The target is subunit E of the V/A-type H+-transporting ATPase from Desemzia. The site is a largely hydrophobic surface formed by several helices and neighboring strands and loops, with charged residues scattered around it.

Target sequence: MADLKLLTDRLMENERSKTQVLIKEAEKEAEEILRASDEALKDEKQKRQERIQTEQKAQYEQDKNALSNKRRNELLTVKQHALTDVFDSAKERMEQLDNTEFQQFLTAVLGQYQDKEVDLIFGEKTQPLVSPEFISELKETTKTTVHLKEETIAKTAGFIIRHNGIDYNYTFDALIDDIKEDVLPTVSQKLFQ

Starting design, a three-helix minibinder of 63 residues: MDLFALALKLIQKAQKNGDSSPESVRKMFKRLIKRFRESDDDDDDDAVDFIVGLAAFRFLRSP

Predicted starting complex, target first:
């Protein structure tokens, strides 16, 4: 009875000790799994926050650039309208030349045809500035044989000079349009700095 | 500034002296551009006067 009880007590204590060791090993393994999981979640959260910040920064720069481009295009449109108005005003200014200014311009143009024979065809808007005395003076001043045509160019200001069957266009709209590309950078720079 | 009147005055002076070469005309053209660029005025009326003045020179570049 005493020897059997002692042996039984030793076997039971040995099983409890083995069981306690297995429980402690399982608890240690569970704690390691939880610790590794927590670190992995923390690392993933940090990486996700960095991606979100990078994406938000990229989106902000994209939106900023898109807005800047839209504003630049709107400014270009306003500048283009202002430039169109200036060139249209230049055409109107040429149509409103006084007789002295117009006489000086026509005299300068015909000075290129000295000792030549030309036809002179006025625009309808410009013909009222012309008198017979002016034409006579013009012929003497420029030493040019000028044939004034009675026909006019409808709805046009300025004139055409016909020489040797070739029409040289001195209509005011054509003059302004012809120089537009040459002067546009200078005018734009001066007006919009 | 009345750049149209100046342009005509320069052309008439060159014609009176017999100096109507394309190179002389181009120098006068560059003088008008330079004078406009150096002007302190930058309103629309000065730009209009400049455009009209240079239009007067276009016939010297086209023939």
């Amino acid at each position: 009875m005493a020897d059997l009880k002692l042996l039984t007590d030793r076997l039971m204590e040995n099983e409890r000790s083995k069981t306690q060791v297995l429980i402690k090993e399982a608890e240690k393994e569970a704690e390691e799994i939880l610790r590794a999981s927590d670190e992995a979640l923390k690392d993933e959260k940090q990486k996700r926050q960095e991606r979100i910040q990078t994406e938000q920064k990229a989106q902000y720069e994209q939106d900023k650039n898109a807005l800047s481009n839209k504003r630049r295009n709107e400014l270009l449109t306003v500048k283009q309208h202002a430039l169109t108005d200036v060139f249209d005003s230049a055409k109107e200014r040429m149509e409103q030349l006084d007789n002295t200014e117009f006489q000086q311009f026509l005299t300068a143009v015909l000075g290129q045809y000295q000792d030549k024979e030309v036809d002179l065809i006025f625009g309808e808007k410009t013909q009222p500035l012309v008198s017979p005395e002016f034409i006579s003076e013009l012929k003497e001043t420029t030493k040019t044989t000028v044939h004034l045509k009675e026909e006019t160019i409808a709805k046009t200001a300025g004139f055409i000079i016909r020489h040797n069957g070739i029409d040289y266009n001195y209509t005011f709209d054509a003059l302004i349009d012809d120089i537009k590309e040459d002067v546009l950078p200078t005018v734009s720079q001066k007006l919009f700095q | 500034m009345d750049l149209f009147a100046l342009a005509l005055k320069l052309i008439q002076k060159a014609q009176k002296n017999g100096d109507s070469s394309p190179e002389s005309v181009r120098k006068m053209f560059k003088r008008l551009i330079k004078r406009f660029r150096e002007s302190d005025d930058d309103d629309d009326d000065d730009a209009v006067d400049f455009i009209v003045g240079l239009a007067a020179f276009r016939f010297l570049r086209s023939p």

All structures and binding outcomes here are computed predictions, not measurements.

The first mutant changes Ala56 to Ile and Phe59 to Trp in binder helix 3, and predicted binding is essentially unchanged. Ile56 reaches target Met94 and Phe105, where alanine only grazes Phe105. Trp59 gains a backbone hydrogen bond to target Gln112 but gives up Tyr170, and binder Leu8 loses its contacts. The gains and losses may cancel, and the starting design remains the current lead.

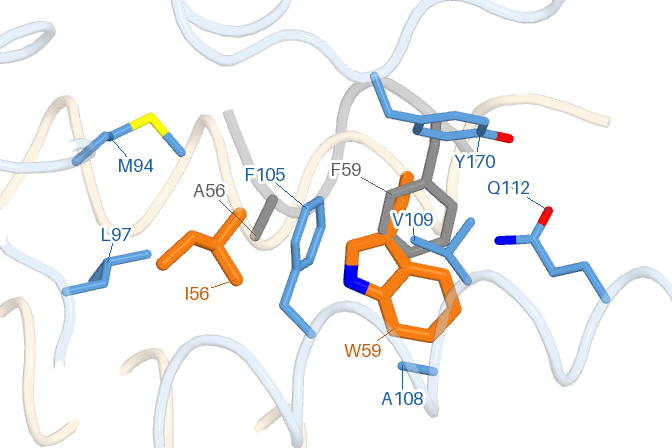
Ala56 to Ile and Phe59 to Trp, with old side chains in gray, new ones in orange, and target residues including Met94, Phe105 and Tyr170 in blue. Here and below, any dashes link polar atoms that lie close in one sampled model; the text follows the consensus of the predictions, so the two can differ.

Leu8 to Phe, in binder helix 1, performs about the same in silico and is not kept. Leucine rests against target Gln104 and Phe105, whereas the larger ring only skims Glu101 and Gln104.

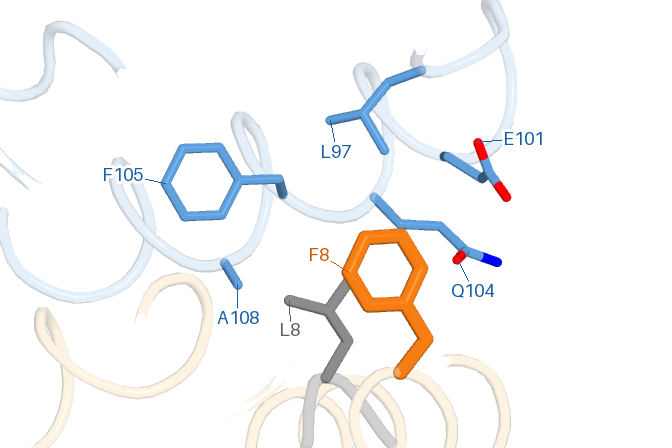
Leu8 to Phe beside target Glu101, Gln104 and Phe105.

Asp42 to Asn, in the loop before binder helix 3, improves predicted binding and gives a new current lead. Both residues hydrogen-bond to target Gln193, so the contacts do not explain the gain. Removing a charge from this very acidic stretch of the binder may ease local repulsion.

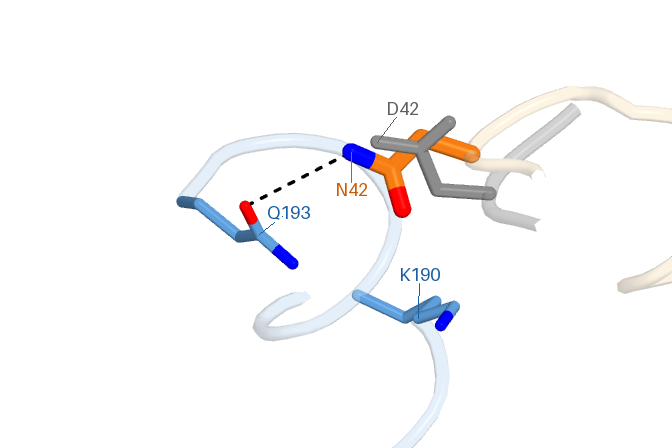
Asp42 to Asn with target Lys190 and Gln193.

Ile51 to Leu, in helix 3, makes a poorer predicted binder. Both isomers touch target Phe87 and Ala90, but leucine trades Ile176 and Val187 for Val86 and Ile179, and binder Ala47, Val48 and Phe50 each lose a contact. Moving the side-chain branch may unsettle the helix in this background, and Ile51 stays.

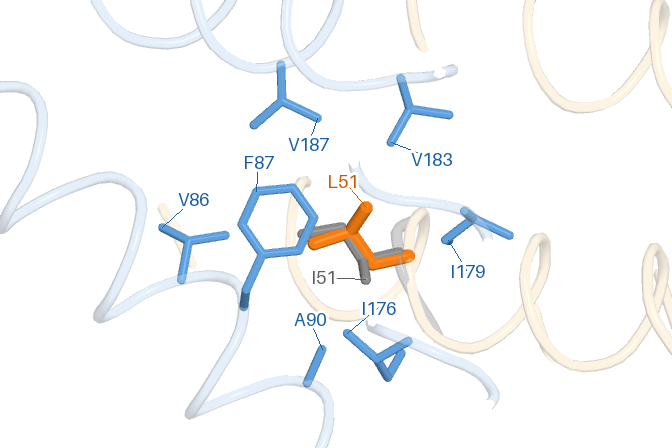
Ile51 to Leu among target Phe87, Ala90, Ile176 and Val187.

A mutant combining Gln15 to Met, Ser39 to Tyr, Ala55 to Phe and Arg58 to Trp greatly underperforms in silico. It cannot be placed reliably on the target, so its contacts are unknown. In the current lead, binder Gln15 and Ser39 hydrogen-bond to target Ala108 and Lys190, respectively, while binder Ala55 and Arg58 lie against target Leu175, the arginine also forming a salt bridge with Asp178. Two new rings may crowd that patch, but no single mutation can be blamed.

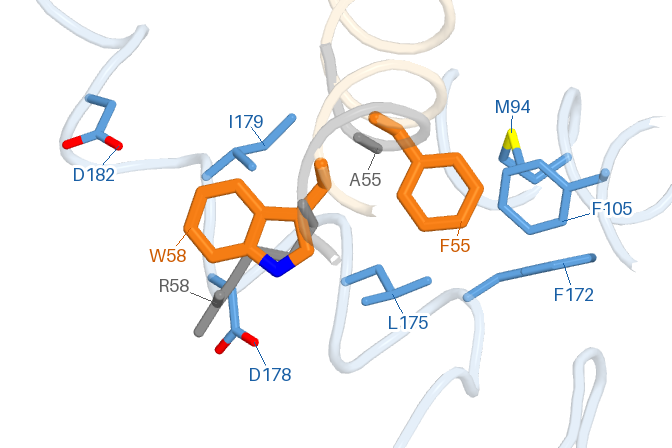
Ala55 to Phe and Arg58 to Trp near target Met94, Leu175 and Asp178.

Phe36 to Gln, in binder helix 2, sharply reduces predicted binding on its own. Phenylalanine lies against target Thr186 and Lys190, with a backbone hydrogen bond to the lysine, while the mutant yields no dependable binding arrangement. Since glutamine has the same backbone groups, the loss of the hydrophobic ring is the likely cause.

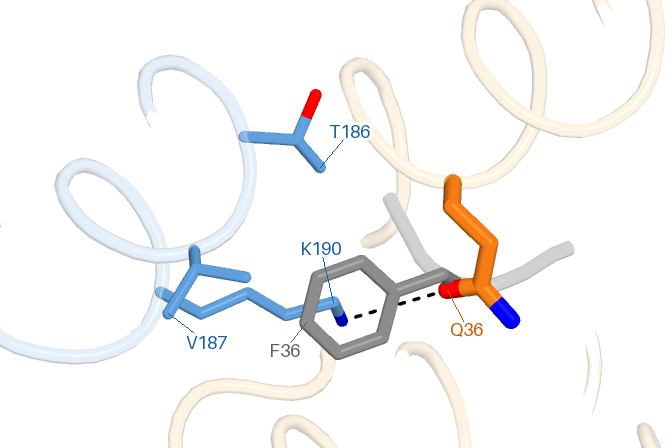
Phe36 to Gln with target Thr186, Val187 and Lys190.

Pairing Gln12 to Asp with Leu54 to Met gives a better predicted binder, and both mutations are carried forward. In helix 1, Gln12 brushes target Gln104 and Asp12 has no lasting partner. In helix 3, methionine meets target Val183 just as leucine does. The contacts reveal neither why the pair helps nor which mutation matters.

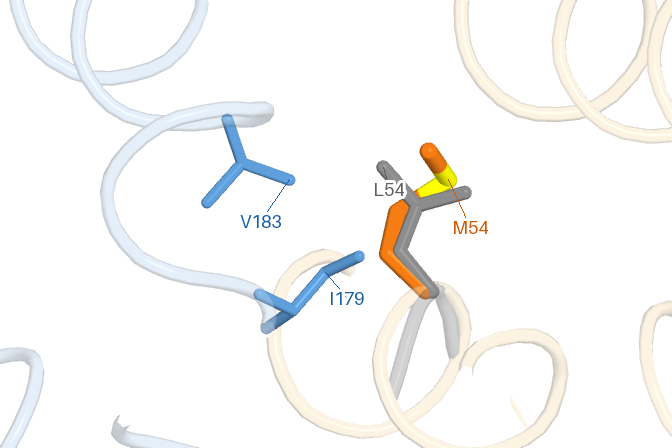
Leu54 to Met beside target Ile179 and Val183.

Phe59 to Met outperforms the current lead in silico and is adopted. Methionine keeps the ring's contacts with target Phe105, Val109 and Tyr170, leaves Ala108, reaches Phe172 and Leu175, and makes a backbone hydrogen bond to Gln112. A flexible chain may fit this hydrophobic recess better than a rigid ring. The gain comes even though binder Gln15 loses its hydrogen bond and binder Arg61 its salt bridge to target Asp182.

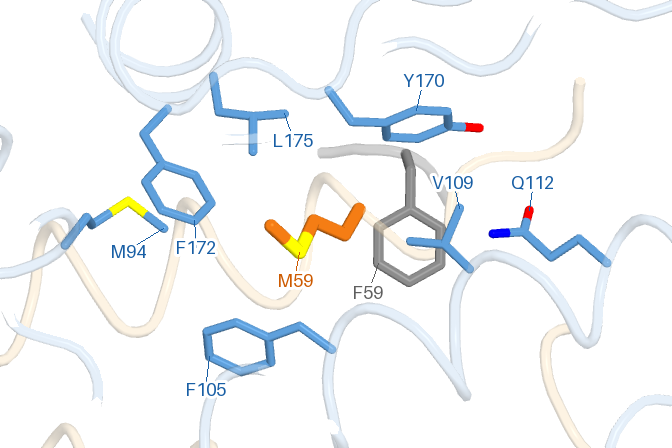
Phe59 to Met among target Phe105, Val109, Tyr170, Phe172 and Leu175.

With Arg37 to Asn, Ala47 to Met, Val48 to Gln and Ala55 to Leu together, predicted binding is greatly reduced. Position 37, in helix 2, keeps its backbone hydrogen bond to target Lys190. In helix 3, Met47 and Leu55 press against hydrophobic target residues that the alanines hardly reach, while Gln48 keeps target Ser89 but loses Ala90 and Arg93. Binder Phe36 and Ile51 also lose contacts. Extra bulk may disturb the seating of the helix, or a polar residue may suit position 48 poorly; this mutant cannot separate the two.

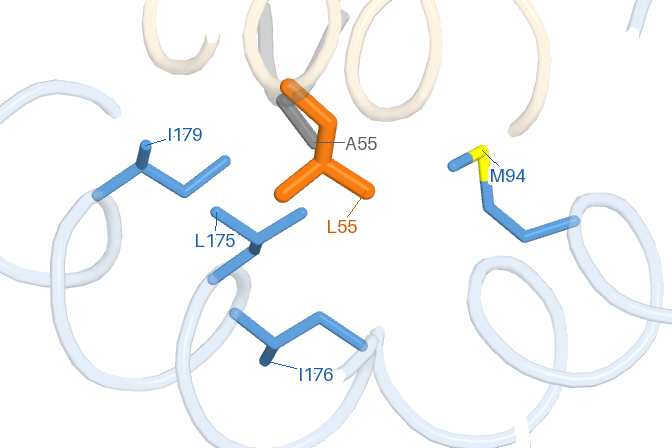
Ala55 to Leu facing target Met94, Leu175, Ile176 and Ile179.

Ser62 to Lys, in the binder's tail, leaves predicted binding unchanged. A backbone hydrogen bond to target Gln112 gives way to a hydrogen bond with the Asn169 backbone and contact with Tyr170. The exchange appears roughly even, and the current lead stands.

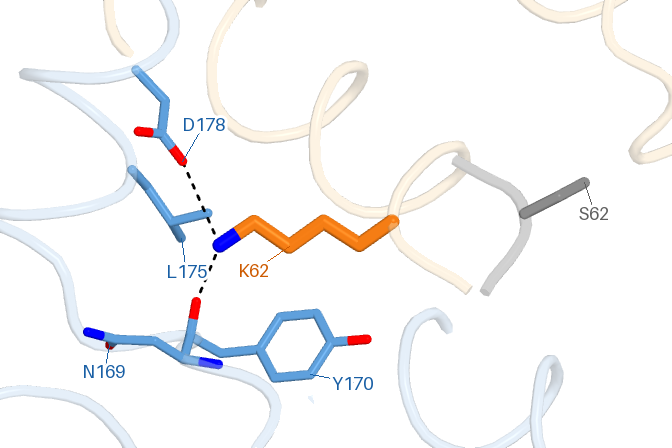
Ser62 to Lys near target Asn169, Tyr170 and Asp178, with the old binder overlaid on the new pose.

Ile51 to Leu, tried again on the updated lead, now comes out about level in silico and is not kept. Leucine again loses target Ile176 and Val187, this time gaining Val86 and Val183. Its cost seems to depend on the rest of the binder.

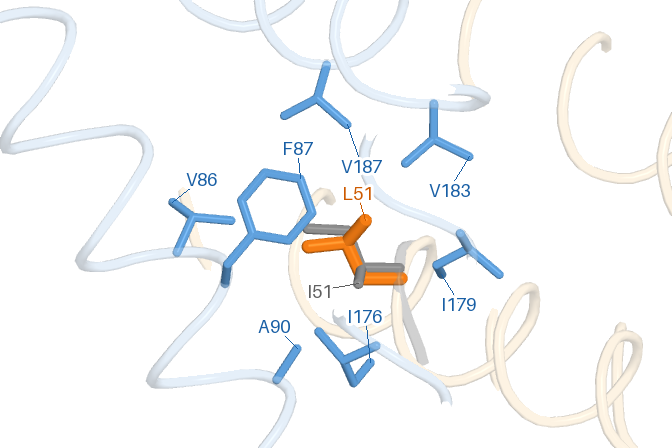
Ile51 to Leu with target Val86, Ile176, Val183 and Val187.

Combining Asp44 to Pro, Val52 to Met, Ser62 to Lys and Pro63 to Arg improves predicted binding, and all four enter the current lead. Pro44 has less contact with target Val86 than aspartate does, though proline often suits the start of a helix. Met52 retains valine's target partners, Ala90, Arg93 and Met94, and binder Asp49 gains a salt bridge to Arg93.

In the tail, Lys62 again engages target Asn169 and Tyr170, adding a salt bridge to Asp178. Arg63 keeps proline's contact with target Tyr113, reaches Tyr168 and hydrogen-bonds to the Gln112 backbone, despite the like charge of nearby Lys116. A better-anchored tail is a plausible explanation, but Lys62 alone is neutral and the other mutations are not tested singly.

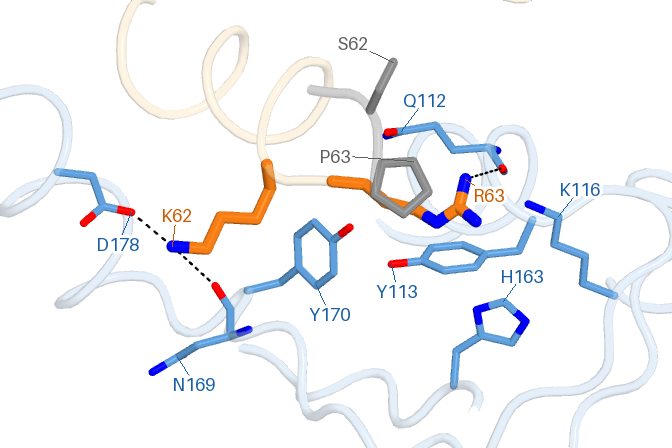
Ser62 to Lys and Pro63 to Arg with target Gln112, Tyr113, Lys116, Asn169 and Asp178.

The mutant carrying Asp45 to Gln, Ile51 to Met, Arg58 to Ala and Met59 to His, all in helix 3, is a far poorer predicted binder. Position 45 has no persistent target partner either way. Met51 trades target Ile176 for Val183, and Ala58 gives up most of arginine's contact with target Leu175, Asp178 and Ile179. His59 loses target Phe105, Phe159 and Leu175. A polar ring in that hydrophobic recess is a reasonable suspect, although its effect is not isolated.

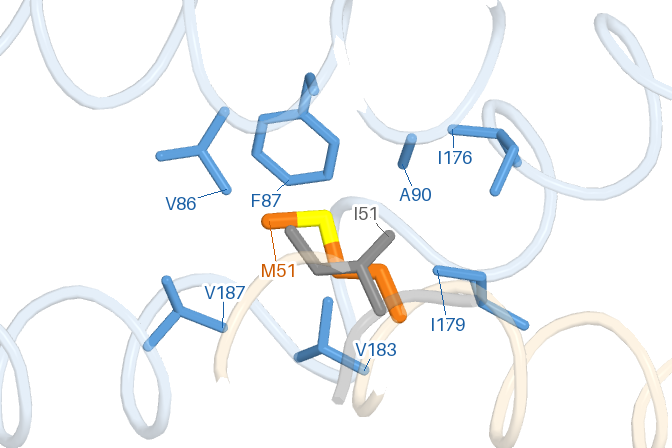
Ile51 to Met among target Phe87, Ile176, Val183 and Val187.

Predicted binding is unchanged by Phe36 to Trp, so phenylalanine stays. Both rings cover target Thr186, Val187 and Lys190, and the backbone hydrogen bond persists. Together with the glutamine result, this suggests that a large hydrophobic face matters here and that further size adds little.

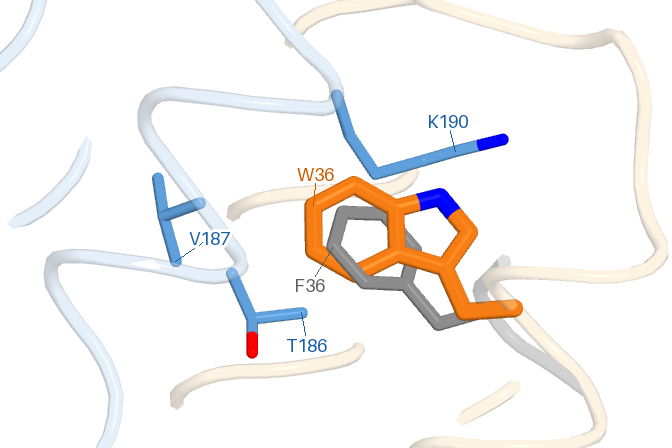
Phe36 to Trp against target Thr186, Val187 and Lys190.

Gln15 to Val with Arg58 to Gly roughly matches the current lead in silico and is not adopted. Val15 retains only slight contact with target Ala108. Gly58 leaves target Leu175 and Asp178 and merely grazes Ile179, while binder Arg61 regains its salt bridge to target Asp182. Neither original side chain appears essential, perhaps partly because that bridge compensates.

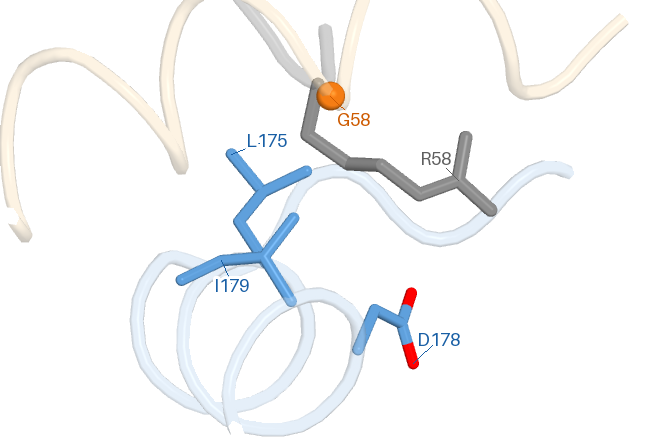
Arg58 to Gly beside target Leu175, Asp178 and Ile179.

The best design overall carries Gln12 to Asp, Asp42 to Asn, Asp44 to Pro, Val52 to Met, Leu54 to Met, Phe59 to Met, Ser62 to Lys and Pro63 to Arg. It is a far better predicted binder than the start, and its interface is modelled with confidence.

Final sequence: MDLFALALKLIDKAQKNGDSSPESVRKMFKRLIKRFRESDDNDPDDAVDFIMGMAAFRMLRKR

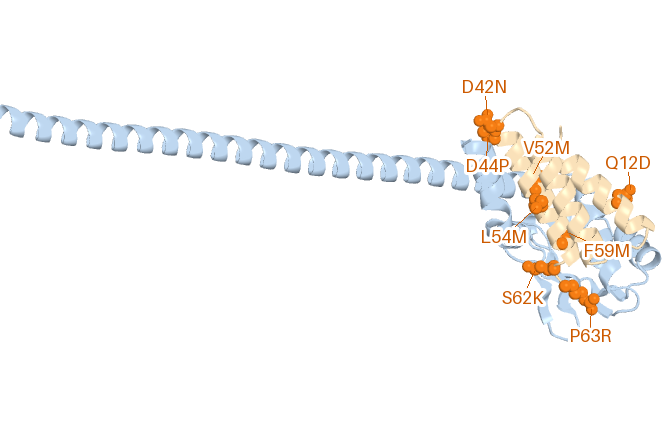
The final complex, with the target in pale blue, the binder in pale orange and side chains that differ from the start as orange spheres.

The predictions favor a binder that lays a hydrophobic face of helix 3 along the site, supported by Phe4 and Leu8 near target Phe105 and by an aromatic residue at position 36 over target Thr186, Val187 and Lys190. At binder position 59, flexible methionine is preferred to phenylalanine. At position 51, isoleucine reaches target Ile176 and Val187, and leucine at best equals it. The favored design also has neutral Asn42, methionines at 52 and 54, and a basic tail reaching target Gln112, Asn169 and Asp178, though support for those methionines and the tail comes only from combined mutations.

The clearest thing to avoid is replacing the ring at binder position 36 with a polar side chain such as glutamine. With less certainty, because each occurs alongside other mutations, the predictions also argue against bulk at Ala47 and Ala55 and against polar residues at positions 48 and 59.